# Shaping a minibinder for a bacterial DUF488 domain-containing protein

The target is a bacterial DUF488 domain-containing protein: MIRIKRLYDPAGEEDGYRILVDRLWPRGISKESARIDLWMKEIAPSADLRKWFCHDTAKWEEFTRHYTLELSEKREKLMEIKRLEREHQSVTLLYASKDTVHNQAQVLWQVLTEMAE

The starting design is a 67-residue minibinder: QKFTEEEDYKYYKRVNKILERIAKENGLSDEEAEKIKEYLEDFHDGNYKSDEEIEKEIKKLIKKLQQ

The predicted pose of the binder on its target:
């Protein structure tokens, strides 16, 4: 099971292995207080892509396409997430953005779910 | 230059602490503080900055945000 949860929402046992997928460390929180098991900043969208997107939801479809392309070059990291899912039965992708719909974790989840086993 | 993940974590925690203080002093909303944090990414790229450099850049960015 791969889940998505906003970092600032309460952690639960069902979350399994908790992976932060933001490039920059979130404000107002430590690794311990957020119960983050792994900060995988390398999987996050590039700086150029994030600056171009700048939370502009009109760009969402193009952002999704570009980030999916970036992820195609990060197969080792994607496979690491799939391995952690097998080991822990579930993984939760954590993101800090207030936008629960138009954030990078949603795209990453789609890519991971569509990967061949 | 490449830095370890632990060095990055400690650096960005320090940056976040400075940003929280200056944002409070200048009455920034949470949204405004988050924008400043995102703008700072280019400033950090490849090098860790001193507290003084970080404060100066944050104050500069606040002025731009408020214009």
């Amino acid at each position: 099971m791969i889940r998505i949860k906003r970092l600032y929402d309460p952690a639960g046992e069902e979350d399994g292995y908790r992976i932060l997928v933001d490039r920059l460390w979130p404000r107002g929180i430590s690794k311990e207080s957020a119960r983050i098991d792994l900060w995988m900043k390398e999987i996050a969208p590039s700086a150029d892509l994030r600056k171009w997107f700048c939370h502009d939801t009109a760009k969402w479809e193009e952002f999704t396409r570009h980030y999916t392309l970036e992820l195609s070059e990060k197969r080792e990291k994607l496979m690491e997430i799939k391995r952690l899912e097998r080991e822990h039965q579930s993984v939760t992708l954590l993101y800090a953005s207030k936008d629960t719909v138009h954030n990078q974790a949603q795209v990453l989840w789609q890519v991971l779910t569509e990967m061949a086993e | 230059q490449k830095f370890t993940e632990e060095e990055d974590y400690k650096y960005y925690k320090r940056v976040n602490k400075i940003l929280e203080r200056i944002a409070k002093e200048n009455g920034l909303s949470d949204e405004e503080a988050e924008k400043i944090k995102e703008y700072l990414e280019d400033f950090h790229d490849g090098n860790y900055k001193s507290d003084e450099e970080i404060e100066k850049e944050i104050k500069k960015l606040i002025k731009k945000l408020q214009q």

All structures and binding effects described here are model predictions, and none is an experimental measurement.

## Charged side chains on the two helices

What do A33L and D42T do together in the binder's second helix? The mutant ranks worse than the starting design, which remains the reference, meaning the best design so far. Originally, A33 grazes the target's R27 and D42 forms a salt bridge with the target's K51. Threonine has no charge to offer that lysine, which may matter, but the mutant cannot be placed reliably on the target and either mutation could be responsible.

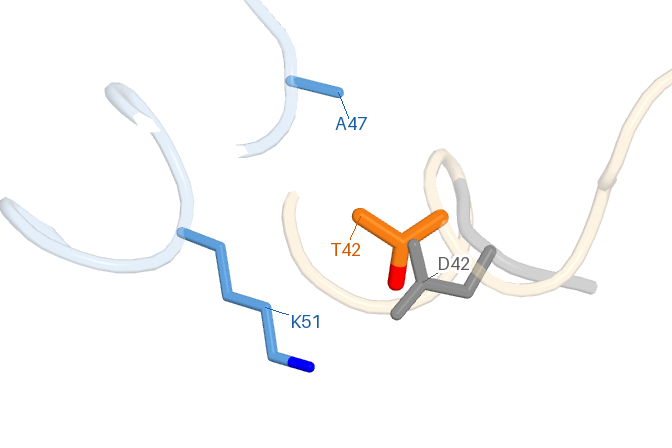
D42T near the target's A47 and K51, with the old side chain in gray, the new one in orange and target residues in blue. Here and below, any dashes link polar atoms that lie close in one sampled model; a bond that most other predictions lack is treated as absent in the text.

How does D8E fare in the first helix? It comes out ahead in the prediction and becomes the reference. Aspartate already rests against the target's W39 and pairs with its K41. Glutamate keeps both interactions and also packs against K41, so its extra methylene probably improves the fit while preserving the charge. The gain comes despite a lost hydrogen bond between binder E38 and target H55.

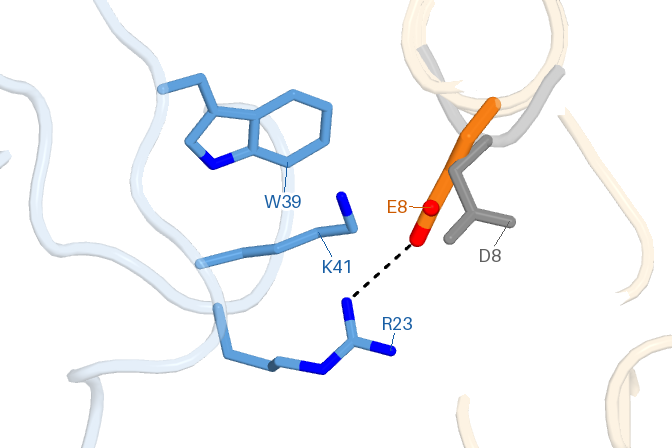
D8E beside the target's R23, W39 and K41.

With E8 carried forward, what about E6L and K37E? This mutant is a far poorer predicted binder. In the reference, E6 pairs with the target's K31, while K37, in the second helix, lies against target L24 and R27 and hydrogen-bonds to the W25 backbone. Leucine cannot form a salt bridge, and glutamate cannot replace lysine as a hydrogen-bond donor. Either loss could hurt, though the modelled complex is too uncertain to show the new contacts.

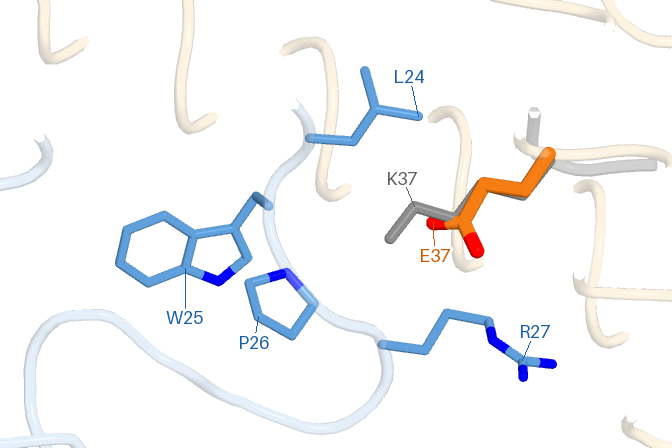
K37E with the target's L24, W25, P26 and R27.

## Around the target's R27

What happens with L19W in the first helix? It ranks far worse. Leucine only brushes the target's R27, whereas tryptophan packs against it. Meanwhile, R27 loses its salt bridge to binder E20, its hydrogen bond to the D30 backbone and its packing with K37. The bulky ring seems to disrupt the arginine's polar surroundings, and new contacts from binder E38 and Y39 do not compensate.

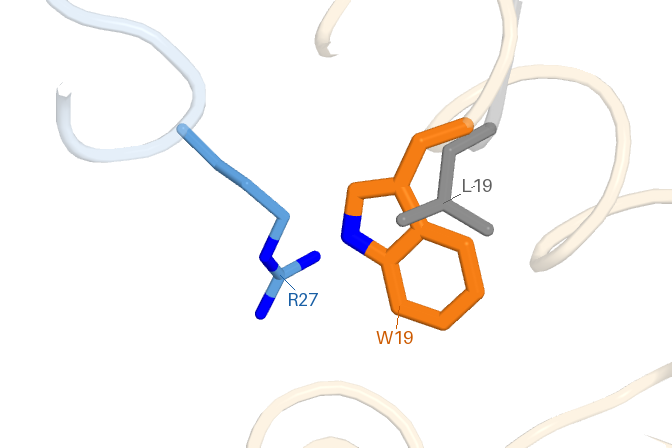
L19W next to the target's R27.

How does D30N, in the second helix, compare? It is predicted to be deleterious. D30 forms salt bridges with the target's R27 and K98. Asparagine still hydrogen-bonds to R27, but gives up those bridges and the packing against K98, while binder E5 slips off target W39. Because the two side chains are so similar in shape, the negative charge is probably what counts.

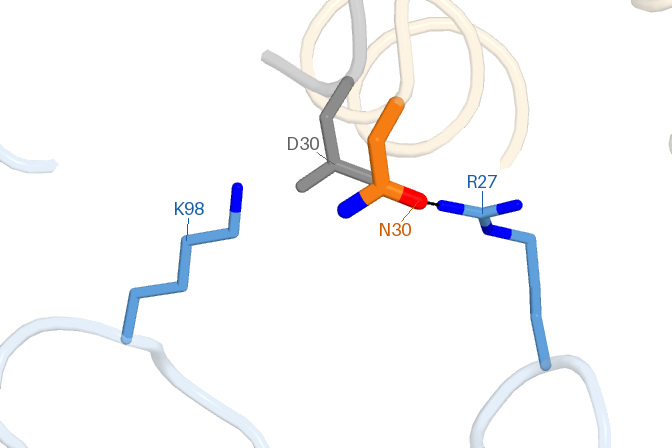
D30N with the target's R27 and K98.

What comes of pairing E5S with E34D, one in each helix? The mutant falls behind in the prediction. E5 pairs with the target's K31 and leans on its W39, whereas the short serine makes no lasting contact. D34 retains the salt bridge to target R27, and binder A33 settles against that arginine. The contacts point toward position 5 as the cost, although neither mutation is tested alone.

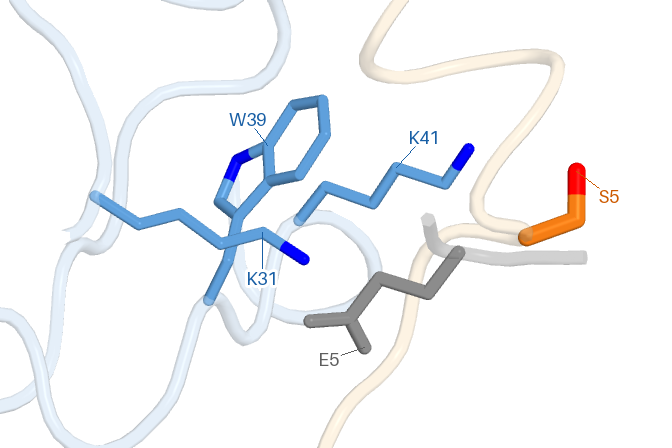
E5S near the target's K31, W39 and K41.

And Y12T together with D30V? This is expected to be a much weaker binder. In the first helix, Y12 lightly touches the target's L24 and W25, and its replacement packs against W25. Valine at position 30 gives up the salt bridges to target R27 and K98, only skimming R27, and binder E20 stops packing there too. Losing the charge fits the D30N result, but removing the aromatic ring may add to the damage.

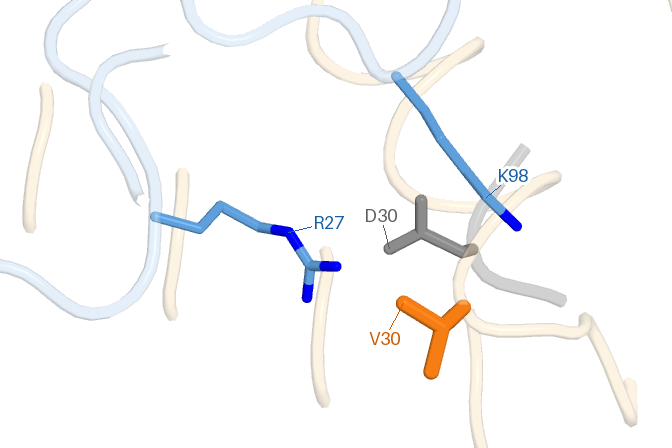
D30V with the target's R27 and K98.

How does A33L perform alongside E38W? This second-helix pair ranks worse. L33 packs against the target's R27, which alanine hardly reaches, while R27 loses contacts with binder K37 and the D30 backbone. W38 rests on the target's R50, replacing glutamate's salt bridge. Both mutations put hydrophobic bulk beside an arginine, plausibly a poor trade for polar interactions, though their effects cannot be separated.

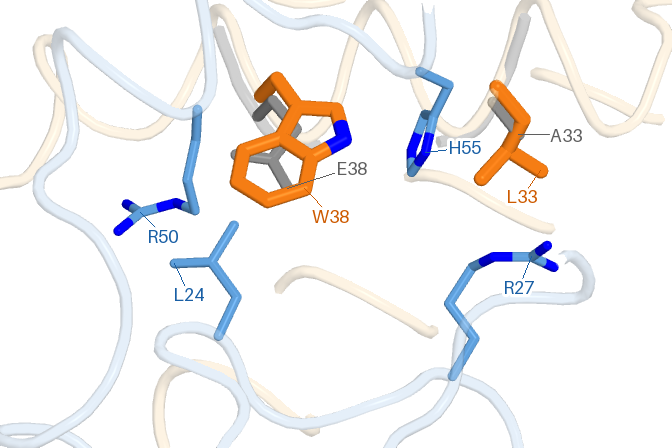
E38W and A33L among the target's L24, R27, R50 and H55.

## The first helix and the target's W25 to K31 stretch

What is the effect of E6R with E34S? The result is a poorer predicted binder. R6 trades glutamate's salt bridge to target K31 for one to target E42, and S34 holds target R27 by a hydrogen bond instead of a salt bridge. Binder F3 gains packing against the target's W25, I36 and D37, but binder Y9 lets go of K31 and E5 leaves W39. The charge reversal may shift this end of the helix unfavorably, and losing the acid at position 34 may also contribute.

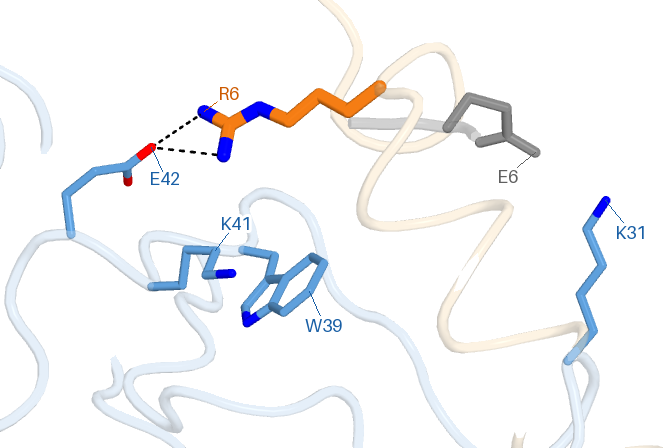
E6R with the target's K31, W39, K41 and E42.

What does E6Y do on its own? It comes out behind in the prediction. The salt bridge to the target's K31 disappears, and tyrosine finds no stable partner. Added packing between binder E34 and target R27 does not make up the difference, suggesting that position 6 contributes through its negative charge.

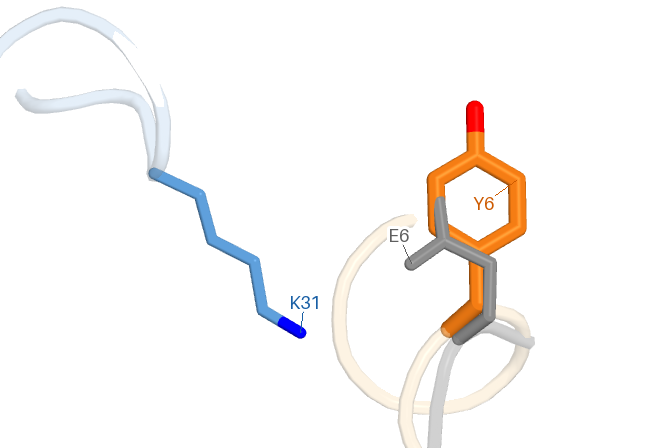
E6Y near the target's K31.

How about E6F combined with E41V? The pair is predicted to be deleterious. Like tyrosine, phenylalanine loses the bridge to target K31 without finding another partner. In the second helix, E41 packs against the target's L24 and pairs with its R50, whereas valine scarcely reaches either. Binder E38 gains some packing on R50, but both mutations remove a charge pair, and either could explain the decline.

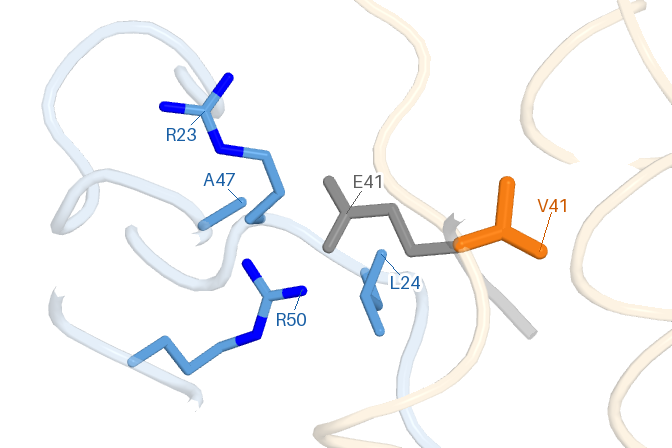
E41V among the target's R23, L24, A47 and R50.

Where do Y9Q and L19I leave the design? It ranks far worse. In the reference, Y9 lies against the target's W25, S30 and K31 and hydrogen-bonds to the K31 backbone, while L19 has only a glancing contact with target R27. Removing the well-seated aromatic ring is a plausible cause. However, the mutant has no dependable modelled position, and a cost from isoleucine cannot be excluded.

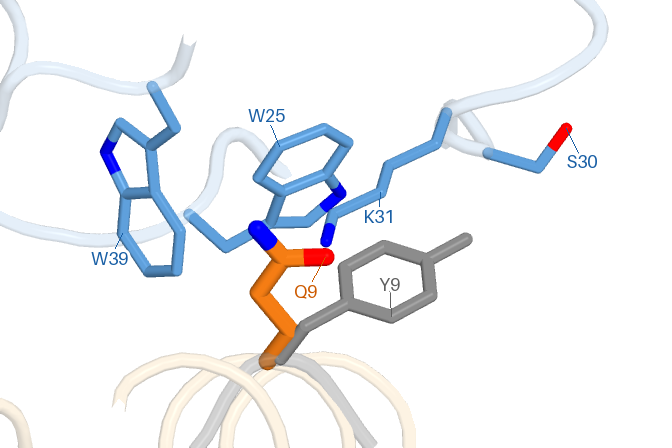
Y9Q, with the mutant laid onto the reference's pose, near the target's W25, S30, K31 and W39.

What follows from N16D, in the first helix? The mutant is expected to be a weaker binder. N16 hydrogen-bonds to the backbone of the target's W25 and P26 and packs against R27. Aspartate keeps only the packing, and binder E20 also loses its hold on R27. An acid might look attractive beside an arginine, but this position appears to need the amide, which can donate hydrogen bonds to backbone carbonyls.

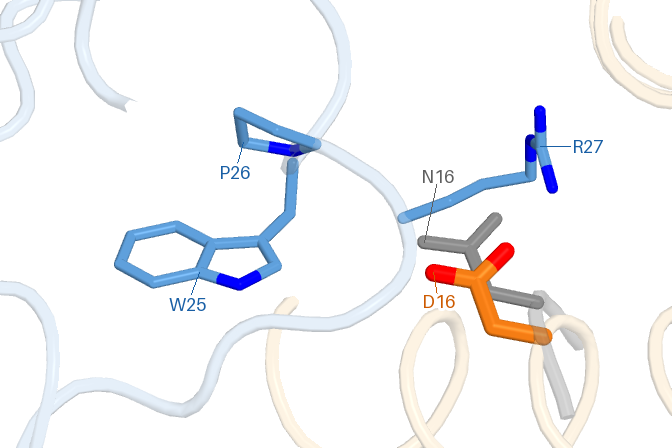
N16D beside the target's W25, P26 and R27.

## The target's loops and the interface rim

What do K13R and E31D bring? The mutant is a better predicted binder and becomes the reference. In the first helix, K13 only grazes the target's W25 and S30, while arginine packs against both and hydrogen-bonds to the I29 backbone. In the second, D31 turns a faint contact with target K98 into a salt bridge. Binder E5 loses its packing on target W39. Each mutation keeps its charge while apparently positioning it better, and either or both may supply the gain.

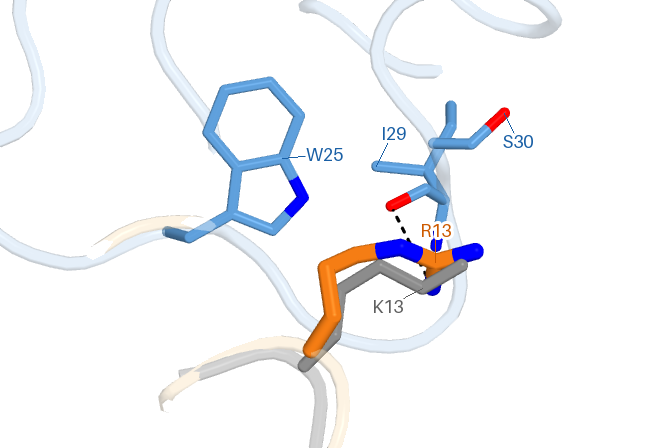
K13R with the target's W25, I29 and S30.

With R13 and D31 carried forward, does D45E matter? It is predicted to be neutral, so the reference stands. Position 45 lies in a binder loop, and neither acid keeps a contact with the target, so the extra length presumably has nothing to act on.

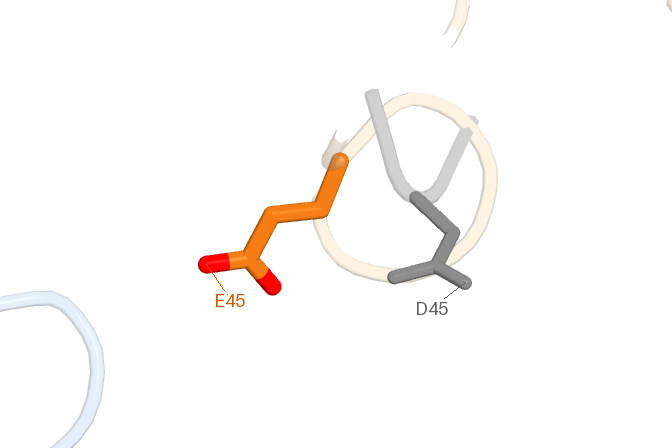
D45E, with no target residue close enough to be drawn.

What about E38H in the second helix? It ranks about the same and is not kept. In the current reference, E38 hydrogen-bonds to the target's H55, while histidine rests against the target's L24 instead. The exchange looks roughly even, suggesting that an acid is not essential here.

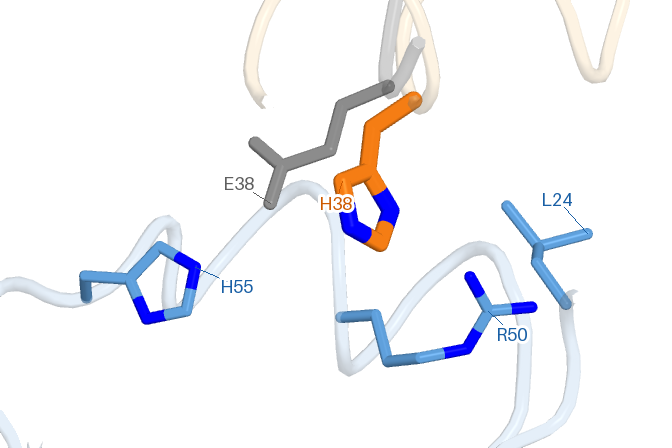
E38H near the target's L24, R50 and H55.

How does the design respond to A33D? It comes out behind in the prediction. Aspartate forms a salt bridge with the target's R27, which alanine merely brushes. However, binder E20 and D30 lose their own bridges to R27, and the D30 backbone hydrogen bond goes too. The new acid seems to compete with the existing ones, and contacts gained by binder E5, Y12 and E38 do not offset the cost.

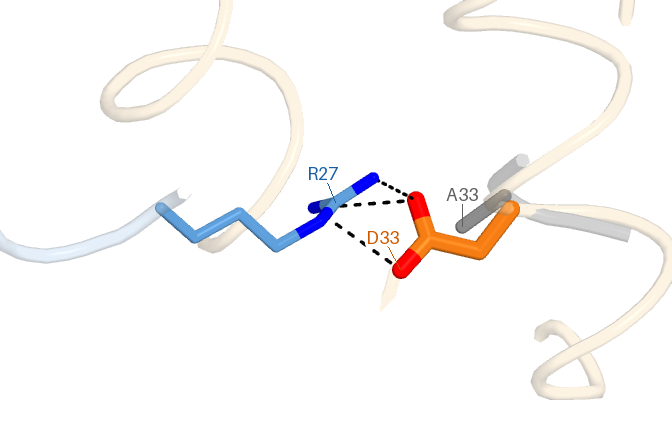
A33D beside the target's R27, with the old binder laid onto the new pose.

What do V15A and E20D do in the first helix? The mutant ranks far better and becomes the reference. Neither valine nor alanine at position 15 has a persistent target contact, and D20 pairs with target R27 just as E20 does. Elsewhere, binder E5, Y12 and K37 gain packing against the target's W39, W25 and P26, respectively, while the D30 backbone loses its hydrogen bond to R27. The smaller side chains may let the helices settle more snugly, but the contacts do not clearly explain so large a gain or show which mutation drives it.

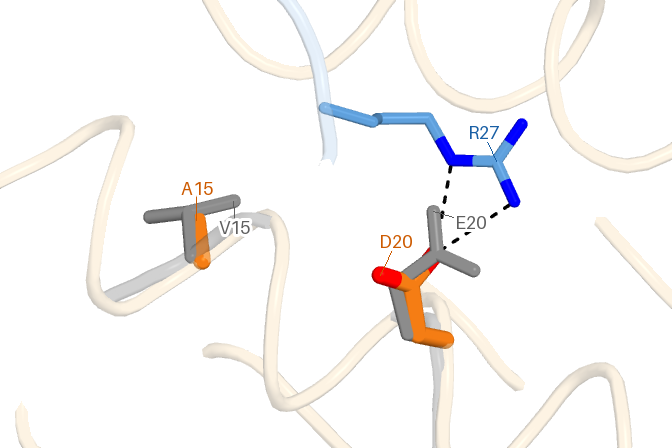
E20D and V15A with the target's R27, the old binder laid onto the new pose.

## The whole interface

That mutant is the best design overall. It carries D8E, K13R, V15A, E20D and E31D, has a confidently modelled interface and is a far better predicted binder than the start.

Its sequence is: QKFTEEEEYKYYRRANKILDRIAKENGLSDDEAEKIKEYLEDFHDGNYKSDEEIEKEIKKLIKKLQQ

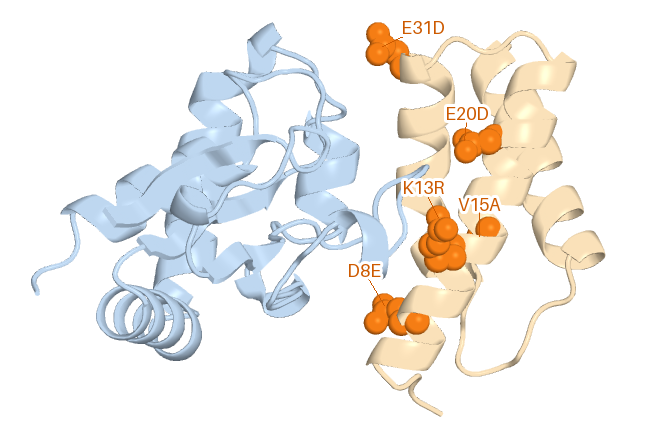
The final complex, with the target in pale blue, the binder in pale orange and side chains that differ from the start as orange spheres.

The predictions favor a binder that meets this target's basic residues with well-placed acids. Binder D20, D30 and E34 surround target R27, and D31 reaches K98. Early in the first helix, E6 pairs with target K31, while E5 and E8 engage K41, with glutamate preferred over aspartate at position 8. In the second helix, E38 and E41 pair with target R50, and D42 with K51. Single mutations support the need for charge most directly at positions 6 and 30, whereas position 38 also accepts histidine.

Along the target's L24 to K31 stretch, the favored design combines aromatic packing from binder Y9 and Y12 with hydrogen-bond donors aimed at the target backbone: Y9, R13, N16 and K37. Of these, only N16 is tested in isolation.

The predictions argue against replacing those donors with acids, swapping salt bridges for hydrophobic side chains, or crowding target R27 with a large ring at binder position 19 or another acid at 33. They favor modest changes in side-chain length and shape that preserve the existing pattern of charges.